Biochemist: The target is a thioredoxin-like fold domain-containing protein from Calditrichota.

Target sequence: MSRKIKAILFTHPTCVGCGESIRRMQQWAEERDDLDFEVMSLAGASGHAQAARWHIHSVPTIIFDNNPRYHIMGIPSKTTFEQMMETVRAARTTGGE

Starting antibody Fv, numbered sequentially along each chain: VH: EVQLQESGPSLVKPSQTLSLTCSVTGDTYTRDEWSWIRKFPGNKLEYMGYIFYDGDTDYHPSLKSRISITRDTSKNQYYLQLNSVTTEDTATYYCASNSEGVWGAGTTVTVSS VL: DIVLTQSPATLSVTPGDSVSLSCRASQSLIGLLHWYQQKSHESPRLLIKYASFLKSGIPSRFSGSGSGTDFTLSINSVETEDFGMYFCQQDDTPPETFGGGTKLEIK

Folding the sequences together gives this model.
């Protein structure tokens, strides 16, 4: 039984790259069974508060496993996304030792 | 799966406060936003506001002076209060999980003398 | 407020027809546009999120497309259980708003 990795994409209505980031991340989440993807807009109160808490200053930005150490800034490439997924998995097992 | 059920009075007099409860059962997403939406006669939908998992709220600007959304997380219940109602507040009221896109069955409230 | 204009207001079809429902936004959206179905005496259910992504459990005859200000919900080969109201909804720019709906009814 493995817990899905959580990814939160932060967006803003004026963000040029955010639409493409949404499309890519949702597509990749549907191609696999280990990723839970959601979007938070800085224009909304909840997204604004969470971005402030994690010191997010640019969009698009993706935060993995509720840990701002694991982030991707800008439109993610598939290579960068897959490397981050591997990094997050490795961090989970290292913490278990 | 998550299930939502609205409850409260079906008839409220003008100038009174409308109070509704949303009871949530089943598997819930802990970081969810819990919303209240209403459907007026004529099928127009209005997003009223939400409460975030950490207790922060965001309200539609036209309702901000008279709406309150609160919660009791120990009971998995979310509450809507709408003060100083008029006949224009007659609608079907829904609660919803934003992350799941799941709505309750709705409860019809008539504001009438 | 972002106005979502849905057309047509009513669409009368025979089961087996393929249809397209339009949602036009008063300003450009970054893809935070969603589609709901509501049948008589039922709660709305989410069909499509982010303009084009089918919610798990929704039949593949439903699809969504569009970007910017113009969005389309398509139903390939309408079935009898598909009749009801269809709403688009945006959460791109507060306040969140809904379209006025399209009623899909049997001819």
């Amino acid at each position: 039984m493995s817990r899905k990795i959580k990814a939160i994409l932060f967006t803003h209505p004026t963000c040029v790259g955010c639409g493409e980031s949404i499309r890519r991340m949702q597509q990749w989440a549907e191609e696999r069974d280990d990723l839970d993807f959601e979007v938070m807009s800085l224009a909304g109160a909840s997204g604004h508060a969470q971005a402030a808490r994690w010191h997010i200053h640019s969009v698009p930005t993706i935060i993995f496993d509720n840990n701002p150490r694991y982030h991707i800034m800008g439109i993610p490439s598939k290579t960068t996304f897959e490397q981050m997924m591997e990094t997050v998995r490795a961090a989970r097992t290292t913490g278990g030792e | 799966e998550v299930q939502l059920q609205e409850s409260g009075p079906s008839l409220v007099k003008p100038s009174q406060t409308l109070s509704l409860t949303c009871s949530v059962t089943g598997d819930t997403y802990t970081r969810d936003e819990w919303s209240w939406i209403r459907k007026f006669p004529g099928n127009k939908l209005e997003y009223m506001g939400y409460i975030f998992y950490d207790g922060d709220t965001d309200y539609h600007p036209s309702l901000k002076s008279r709406i309150s959304i609160t919660r009791d997380t120990s009971k998995n219940q979310y509450y809507l209060q709408l003060n100083s109602v008029t006949t224009e507040d007659t609608a079907t009221y829904y609660c919803a999980s934003n992350s799941e896109g799941v709505w309750g069955a709705g409860t019809t409230v008539t504001v009438s003398s | 407020d972002i106005v979502l204009t849905q057309s047509p207001a009513t669409l009368s079809v025979t089961p087996g027809d393929s249809v397209s429902l339009s949602c036009r936004a008063s300003q450009s959206l970054i893809g935070l546009l969603h589609w709901y179905q509501q049948k008589s005496h039922e709660s709305p259910r989410l069909l499509i999120k982010y303009a084009s992504f089918l919610k798990s459990g929704i039949p593949s005859r439903f699809s969504g497309s569009g970007s910017g200000t113009d969005f389309t919900l398509s139903i390939n080969s309408v079935e009898t259980e598909d009749f009801g109201m269809y709403f688009c909804q945006q959460d791109d720019t507060p306040p969140e708003t809904f379209g006025g709906g399209t009623k899909l009814e049997i001819k």

Structural biologist: Nothing here comes from an assay; every structure and every effect on binding is a model's prediction.

Biochemist: Is it bad news for binding to substitute heavy-chain R to F at position 31, Y to Q at 50 and F to L at 52?

Structural biologist: No, the predicted news is neutral, so the starting design remains the baseline. F31 packs against target N66, where R31 sat near the like-charged target K6. L52 still touches target M40 and S46, but Q50 gives up the tyrosine's hydrogen bonds to S46. Gains and losses may cancel.

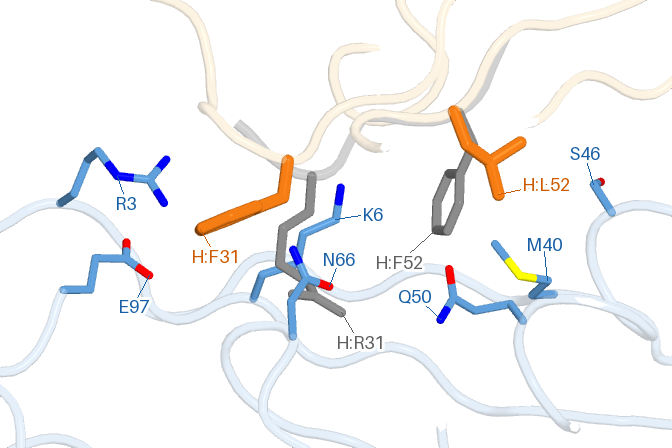
Heavy-chain R to F at 31 and F to L at 52 near target K6, M40, S46 and N66, with old side chains gray, new ones orange and target residues blue. In every panel, a dashed line is a polar contact in that particular model; the text follows the consensus of the predictions, so the two can differ.

Biochemist: Say whether heavy-chain S to R at position 99, with light-chain D to E at 92, raises binding.

Structural biologist: It does in the prediction, and this becomes the baseline. S99, in CDR-H3, had no steady contact. R99 forms salt bridges with target D36 and E38, which plausibly outweigh its nearness to target K6. E92 trades packing on target P13 for a hydrogen bond from its backbone to target S41.

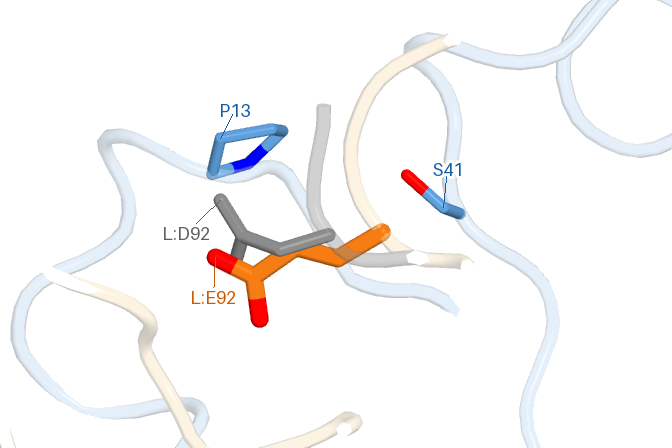
Light-chain D to E at 92, with target P13 and S41.

Biochemist: Does heavy-chain D to E at position 54, with light-chain Y to N at 50 and E to H at 92, hurt or help?

Structural biologist: It hurts predicted binding badly, and no reliable pose emerges. In the baseline, D54 pairs with target R53, while light-chain Y50 covers target I22, Q26, F37 and V39. Asparagine may be too small for that largely hydrophobic patch.

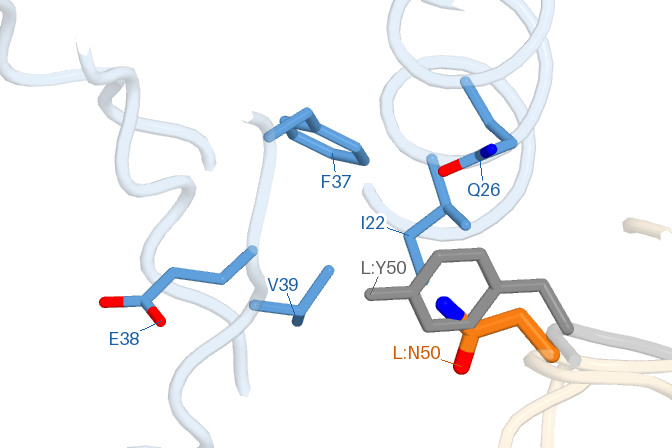
Light-chain Y to N at 50, laid onto the baseline pose, with target I22, Q26, F37 and V39.

Biochemist: Could heavy-chain E to D at position 33, Y to N at 50 and R to H at 99 give a tighter hold?

Structural biologist: No, the modelled hold is much looser, with no trustworthy pose. E33 and Y50 both hydrogen-bond to target S46, which shorter replacements may not reach. Histidine, mostly uncharged, probably cannot replace the salt bridges of R99.

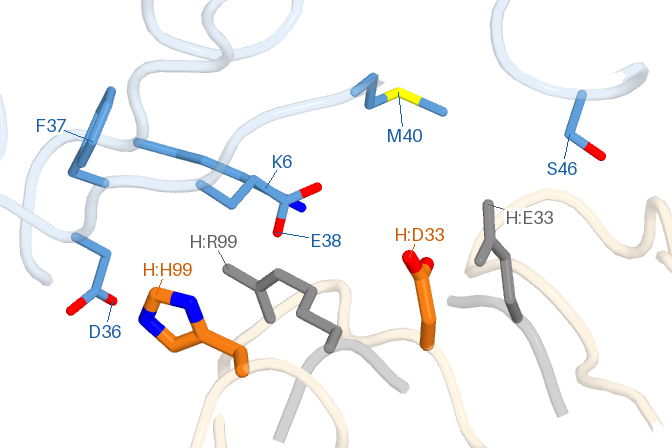
Heavy-chain R to H at 99 and E to D at 33, with target D36, E38 and S46.

Biochemist: Does light-chain G to L at position 31, with E to A at 92, outperform the baseline?

Structural biologist: No, it is predicted to underperform severely, and its placement is uncertain. G31 has no steady contact, but lies between two CDR-L1 residues that pack on the target, so leucine might crowd them. Alanine also strips the side chain from the position that bonds to target S41.

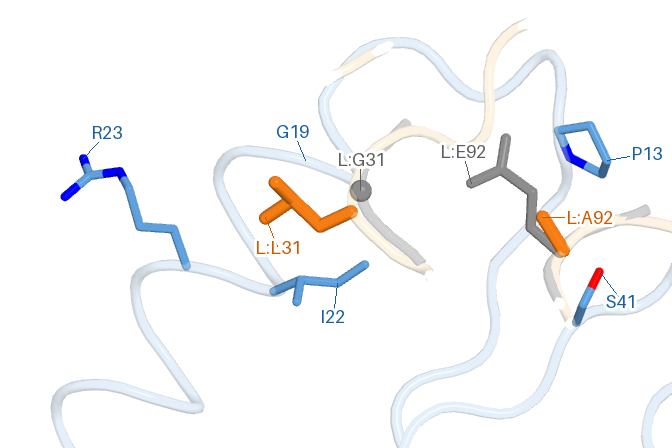
Light-chain E to A at 92 and G to L at 31, with target P13, I22 and S41.

Biochemist: Is heavy-chain Y to T at position 53, with light-chain L to F at 32, bad news?

Structural biologist: Yes, predicted binding suffers greatly, and the model cannot settle on a pose. Y53 hydrogen-bonds to target Q50, and L32 fits against target I22 and V39. Threonine may fall short, or phenylalanine may be too bulky.

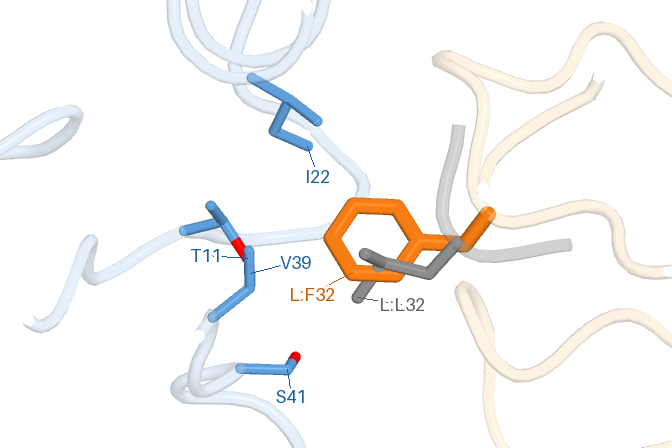
Light-chain L to F at 32, with target T11, I22, V39 and S41.

Biochemist: Say whether heavy-chain D to Y at position 58 and R to S at 99, with light-chain E to A at 92, raise binding.

Structural biologist: They don't; computed binding drops sharply, without a dependable pose. Serine cannot make the arginine's salt bridges to target D36 and E38. But D58, against target A45, and E92 change too, so the blame cannot be assigned.

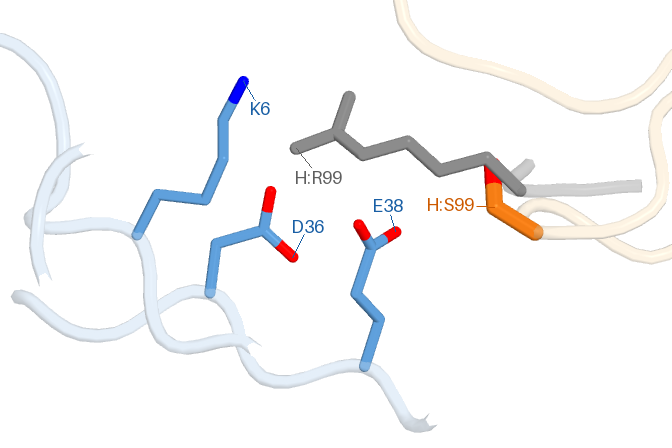
Heavy-chain R to S at 99, laid onto the baseline pose, with target K6, D36 and E38.

Biochemist: Do heavy-chain Y to W at position 53 and D to L at 54, with light-chain F to Y at 53, hurt or help?

Structural biologist: They help in the model, giving a new baseline. W53 only grazes target Q50, and L54 replaces the salt bridge to target R53 with packing on A49 and R53. Light-chain Y53 keeps target Q26 and E30, leaves R23, and adds A29 and F37. Broader packing apparently compensates for the lost polar bonds.

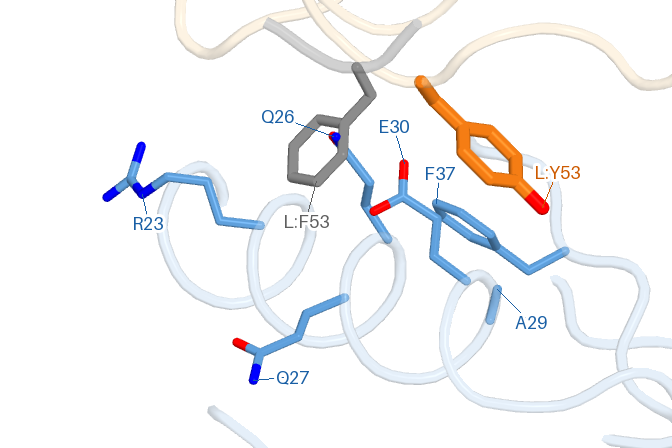
Light-chain F to Y at 53, with target R23, Q26, A29, E30 and F37.

Biochemist: Could light-chain I to L at position 30 and P to W at 94 tighten the hold?

Structural biologist: No, the predicted hold is far looser. I30 packs on target T11, P13 and I22, whereas L30 keeps only P13, suggesting that branching matters. W94 gains a backbone bond to target A43 and packs on A45, but heavy-chain Y50 loses its hydrogen bonds to target S46.

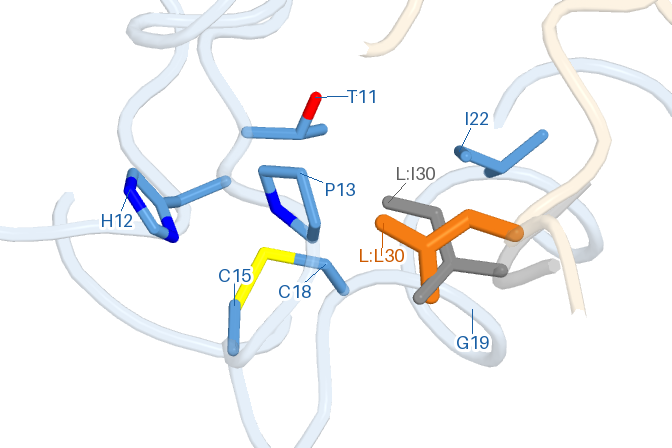
Light-chain I to L at 30, with target T11, P13 and I22.

Biochemist: Does heavy-chain L to D at position 54, with light-chain E to A at 92 and T to V at 93, outperform the baseline?

Structural biologist: No, it falls far behind in the prediction, with no credible pose. L54 packs on target A49 and R53, E92 touches target P13 and S41, and T93 just brushes P13. Aspartate at 54 worked in earlier baselines, which casts some suspicion on the light-chain substitutions.

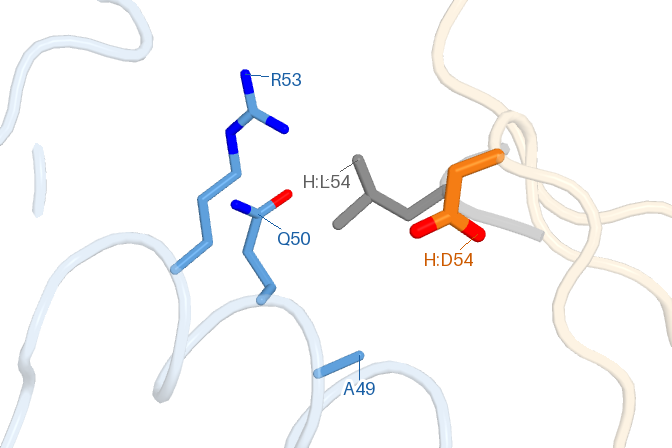
Heavy-chain L to D at 54, laid onto the baseline pose, with target A49, Q50 and R53.

Biochemist: Are heavy-chain Y to T at position 29 and F to Q at 52, with light-chain D to E at 91, bad news?

Structural biologist: Yes, modelled binding suffers heavily. T29 loses the tyrosine's hydrogen bond and packing with target K6. F52 spans target M40, S46, A49 and Q50, while Q52 retains only S46. Since leucine was tolerated there, the position probably needs a hydrophobic side chain. E91, like D91, hardly meets the target.

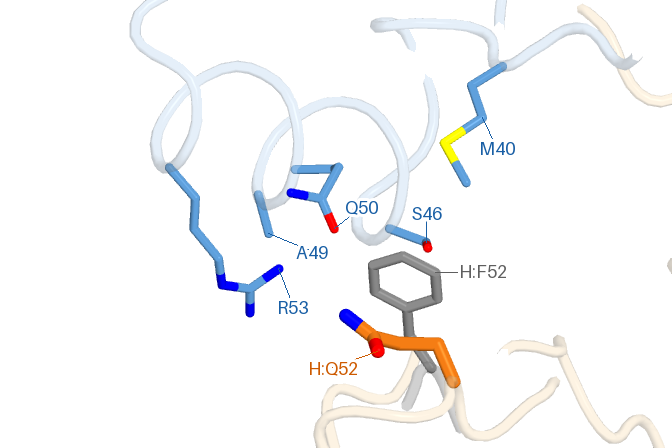
Heavy-chain F to Q at 52, with target M40, S46, A49 and Q50.

Biochemist: Say whether heavy-chain D to F at position 56 and D to M at 58, with light-chain S to T at 52, raise binding.

Structural biologist: They don't; they lower predicted binding a great deal. F56 still packs on target A49, M58 adds target G44 to A45, and T52 keeps its side-chain bond to target Q26 but loses the backbone one. Such small changes don't explain the size of the drop.

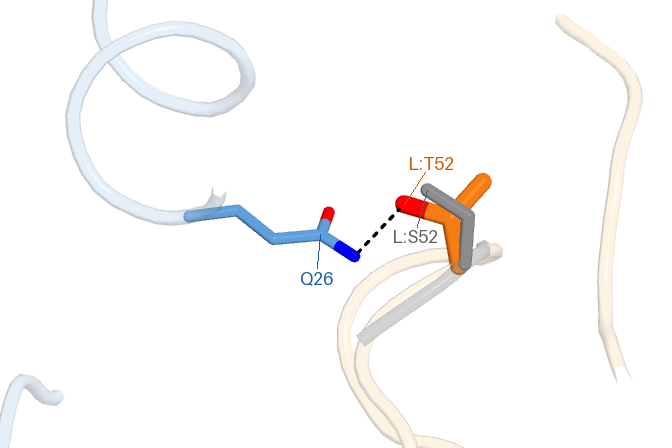
Light-chain S to T at 52, with target Q26.

Biochemist: Do light-chain E to A at position 92 and P to S at 94 hurt or help?

Structural biologist: They hurt considerably in the model. A92 keeps the backbone bond to target S41 but loses packing on P13. Serine, unlike proline, has a backbone NH, and S94 bonds backbone to backbone with target A43. Elsewhere, light-chain I30 leaves target I22, and light-chain S52 loses its bonds to target Q26.

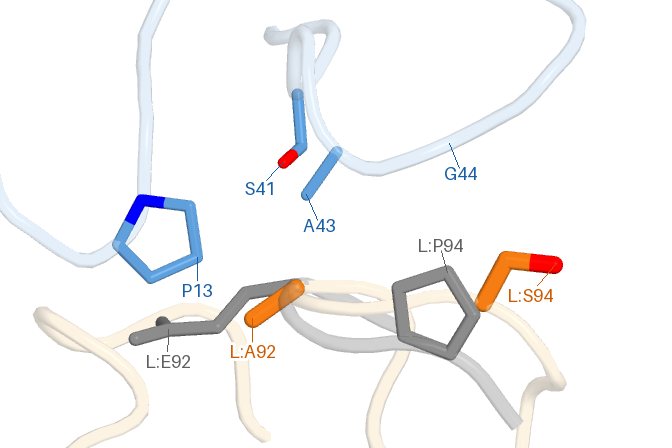
Light-chain E to A at 92 and P to S at 94, with target P13, S41, A43 and G44.

Biochemist: Could heavy-chain R to Y at position 31, with light-chain Y to R at 50 and T to W at 93, tighten the hold?

Structural biologist: No, the computed hold stays similar, and the baseline stands. Y31 adds target I8, Q50 and W54 to N66, and W93 packs on target P13 and T14. Light-chain R50 still covers target F37 and V39 and bonds to Q26, so a long side chain seems able to replace the ring. Heavy-chain R99 loses its bridge to target D36, perhaps offsetting the gains.

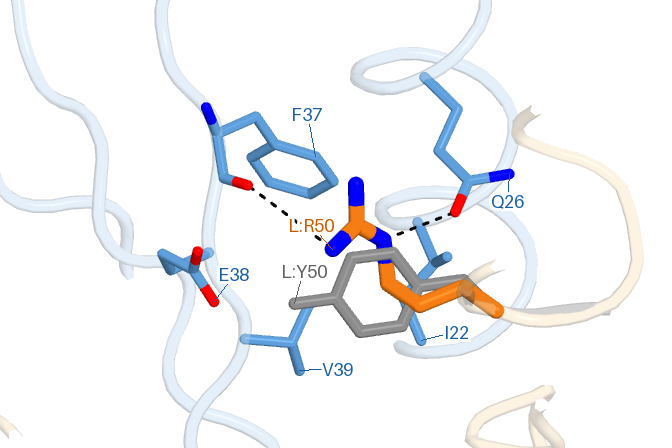
Light-chain Y to R at 50, with target I22, Q26, F37, E38 and V39.

Biochemist: Does heavy-chain W to L at position 53 and E to K at 100, with light-chain P to S at 94, outperform the baseline?

Structural biologist: Yes, it is predicted to, and it becomes the baseline. L53 only skims the target, as W53 did, and position 100 makes no steady contact either way. Where proline packed on target A43, S94 bonds to its backbone and packs on G44. Serine's success here points to E to A at 92 as the likelier problem in their earlier pairing.

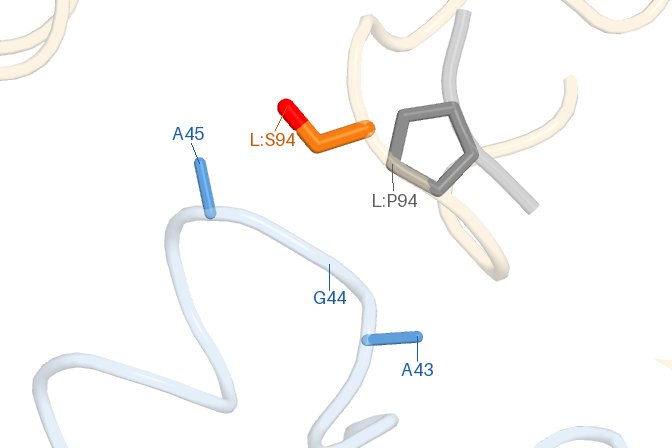
Light-chain P to S at 94, with target A43, G44 and A45.

Biochemist: Is heavy-chain D to Y at position 58, with light-chain D to S at 91 and E to T at 96, bad news?

Structural biologist: Yes, predicted binding suffers. Y58 packs on target A45 as D58 did, position 91 stays marginal, and 96 makes no steady contact. Light-chain Y53 loses target A29 and F37, but the substituted residues' own contacts don't explain the decline.

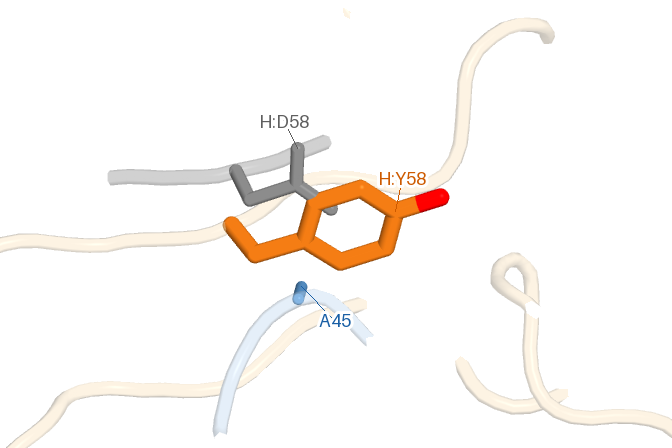
Heavy-chain D to Y at 58, with target A45.

Biochemist: Say whether heavy-chain L to Y at position 53, with light-chain E to K at 92 and S to D at 94, raises binding.

Structural biologist: It doesn't; modelled binding falls steeply and the pose shifts. K92 packs on target P13 but loses the backbone bonds to S41 and G44, and D94 loses the one to target A43. Heavy-chain Y53 merely grazes target Q50, so a loosened CDR-L3 seems the likelier cause.

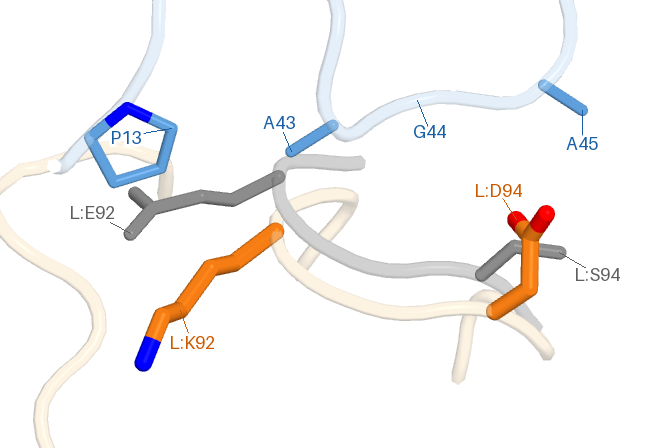
Light-chain E to K at 92 and S to D at 94, with the old binder laid onto the new pose, near target P13, A43, G44 and A45.

Biochemist: Which design is best overall?

Structural biologist: The one carrying heavy-chain L53, L54, R99 and K100 with light-chain Y53, E92 and S94. It is predicted to bind far better than the start, with a confidently modelled interface.

Its sequence: VH: EVQLQESGPSLVKPSQTLSLTCSVTGDTYTRDEWSWIRKFPGNKLEYMGYIFLLGDTDYHPSLKSRISITRDTSKNQYYLQLNSVTTEDTATYYCASNRKGVWGAGTTVTVSS VL: DIVLTQSPATLSVTPGDSVSLSCRASQSLIGLLHWYQQKSHESPRLLIKYASYLKSGIPSRFSGSGSGTDFTLSINSVETEDFGMYFCQQDETSPETFGGGTKLEIK

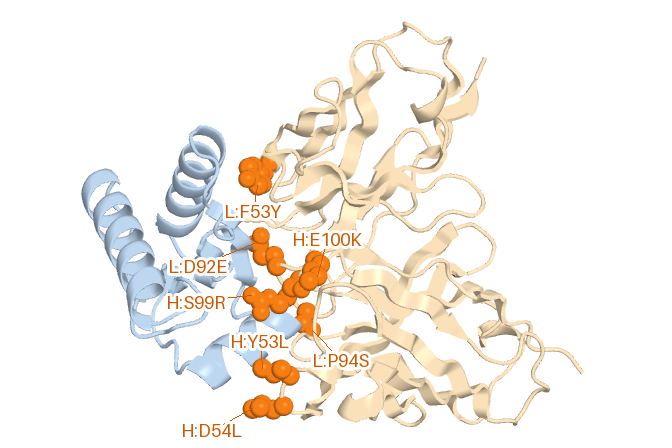
The whole final complex, with the target pale blue, the binder pale orange and side chains that differ from the start as orange spheres.

Biochemist: What does this target want from a binder?

Structural biologist: The predictions favor arginine at heavy-chain 99 opposite target E38. Along the target helix from A45 to R53, they favor hydrophobic heavy-chain residues at 52 and 54, with E33 bonding to S46. In the light chain, they favor I30 against target T11 and P13, L32 and a large residue at 50 over the strand around V39, and S52 and Y53 by Q26. Light-chain E92 and S94 hold target S41, A43 and G44 through backbone bonds.

They disfavor alanine, histidine or lysine at light-chain 92, shrinking heavy-chain 99 or light-chain 50, a polar heavy-chain 52, replacing heavy-chain D58, and reshaping light-chain 30 to 32. Every substitution came with others, so each preference is an inference.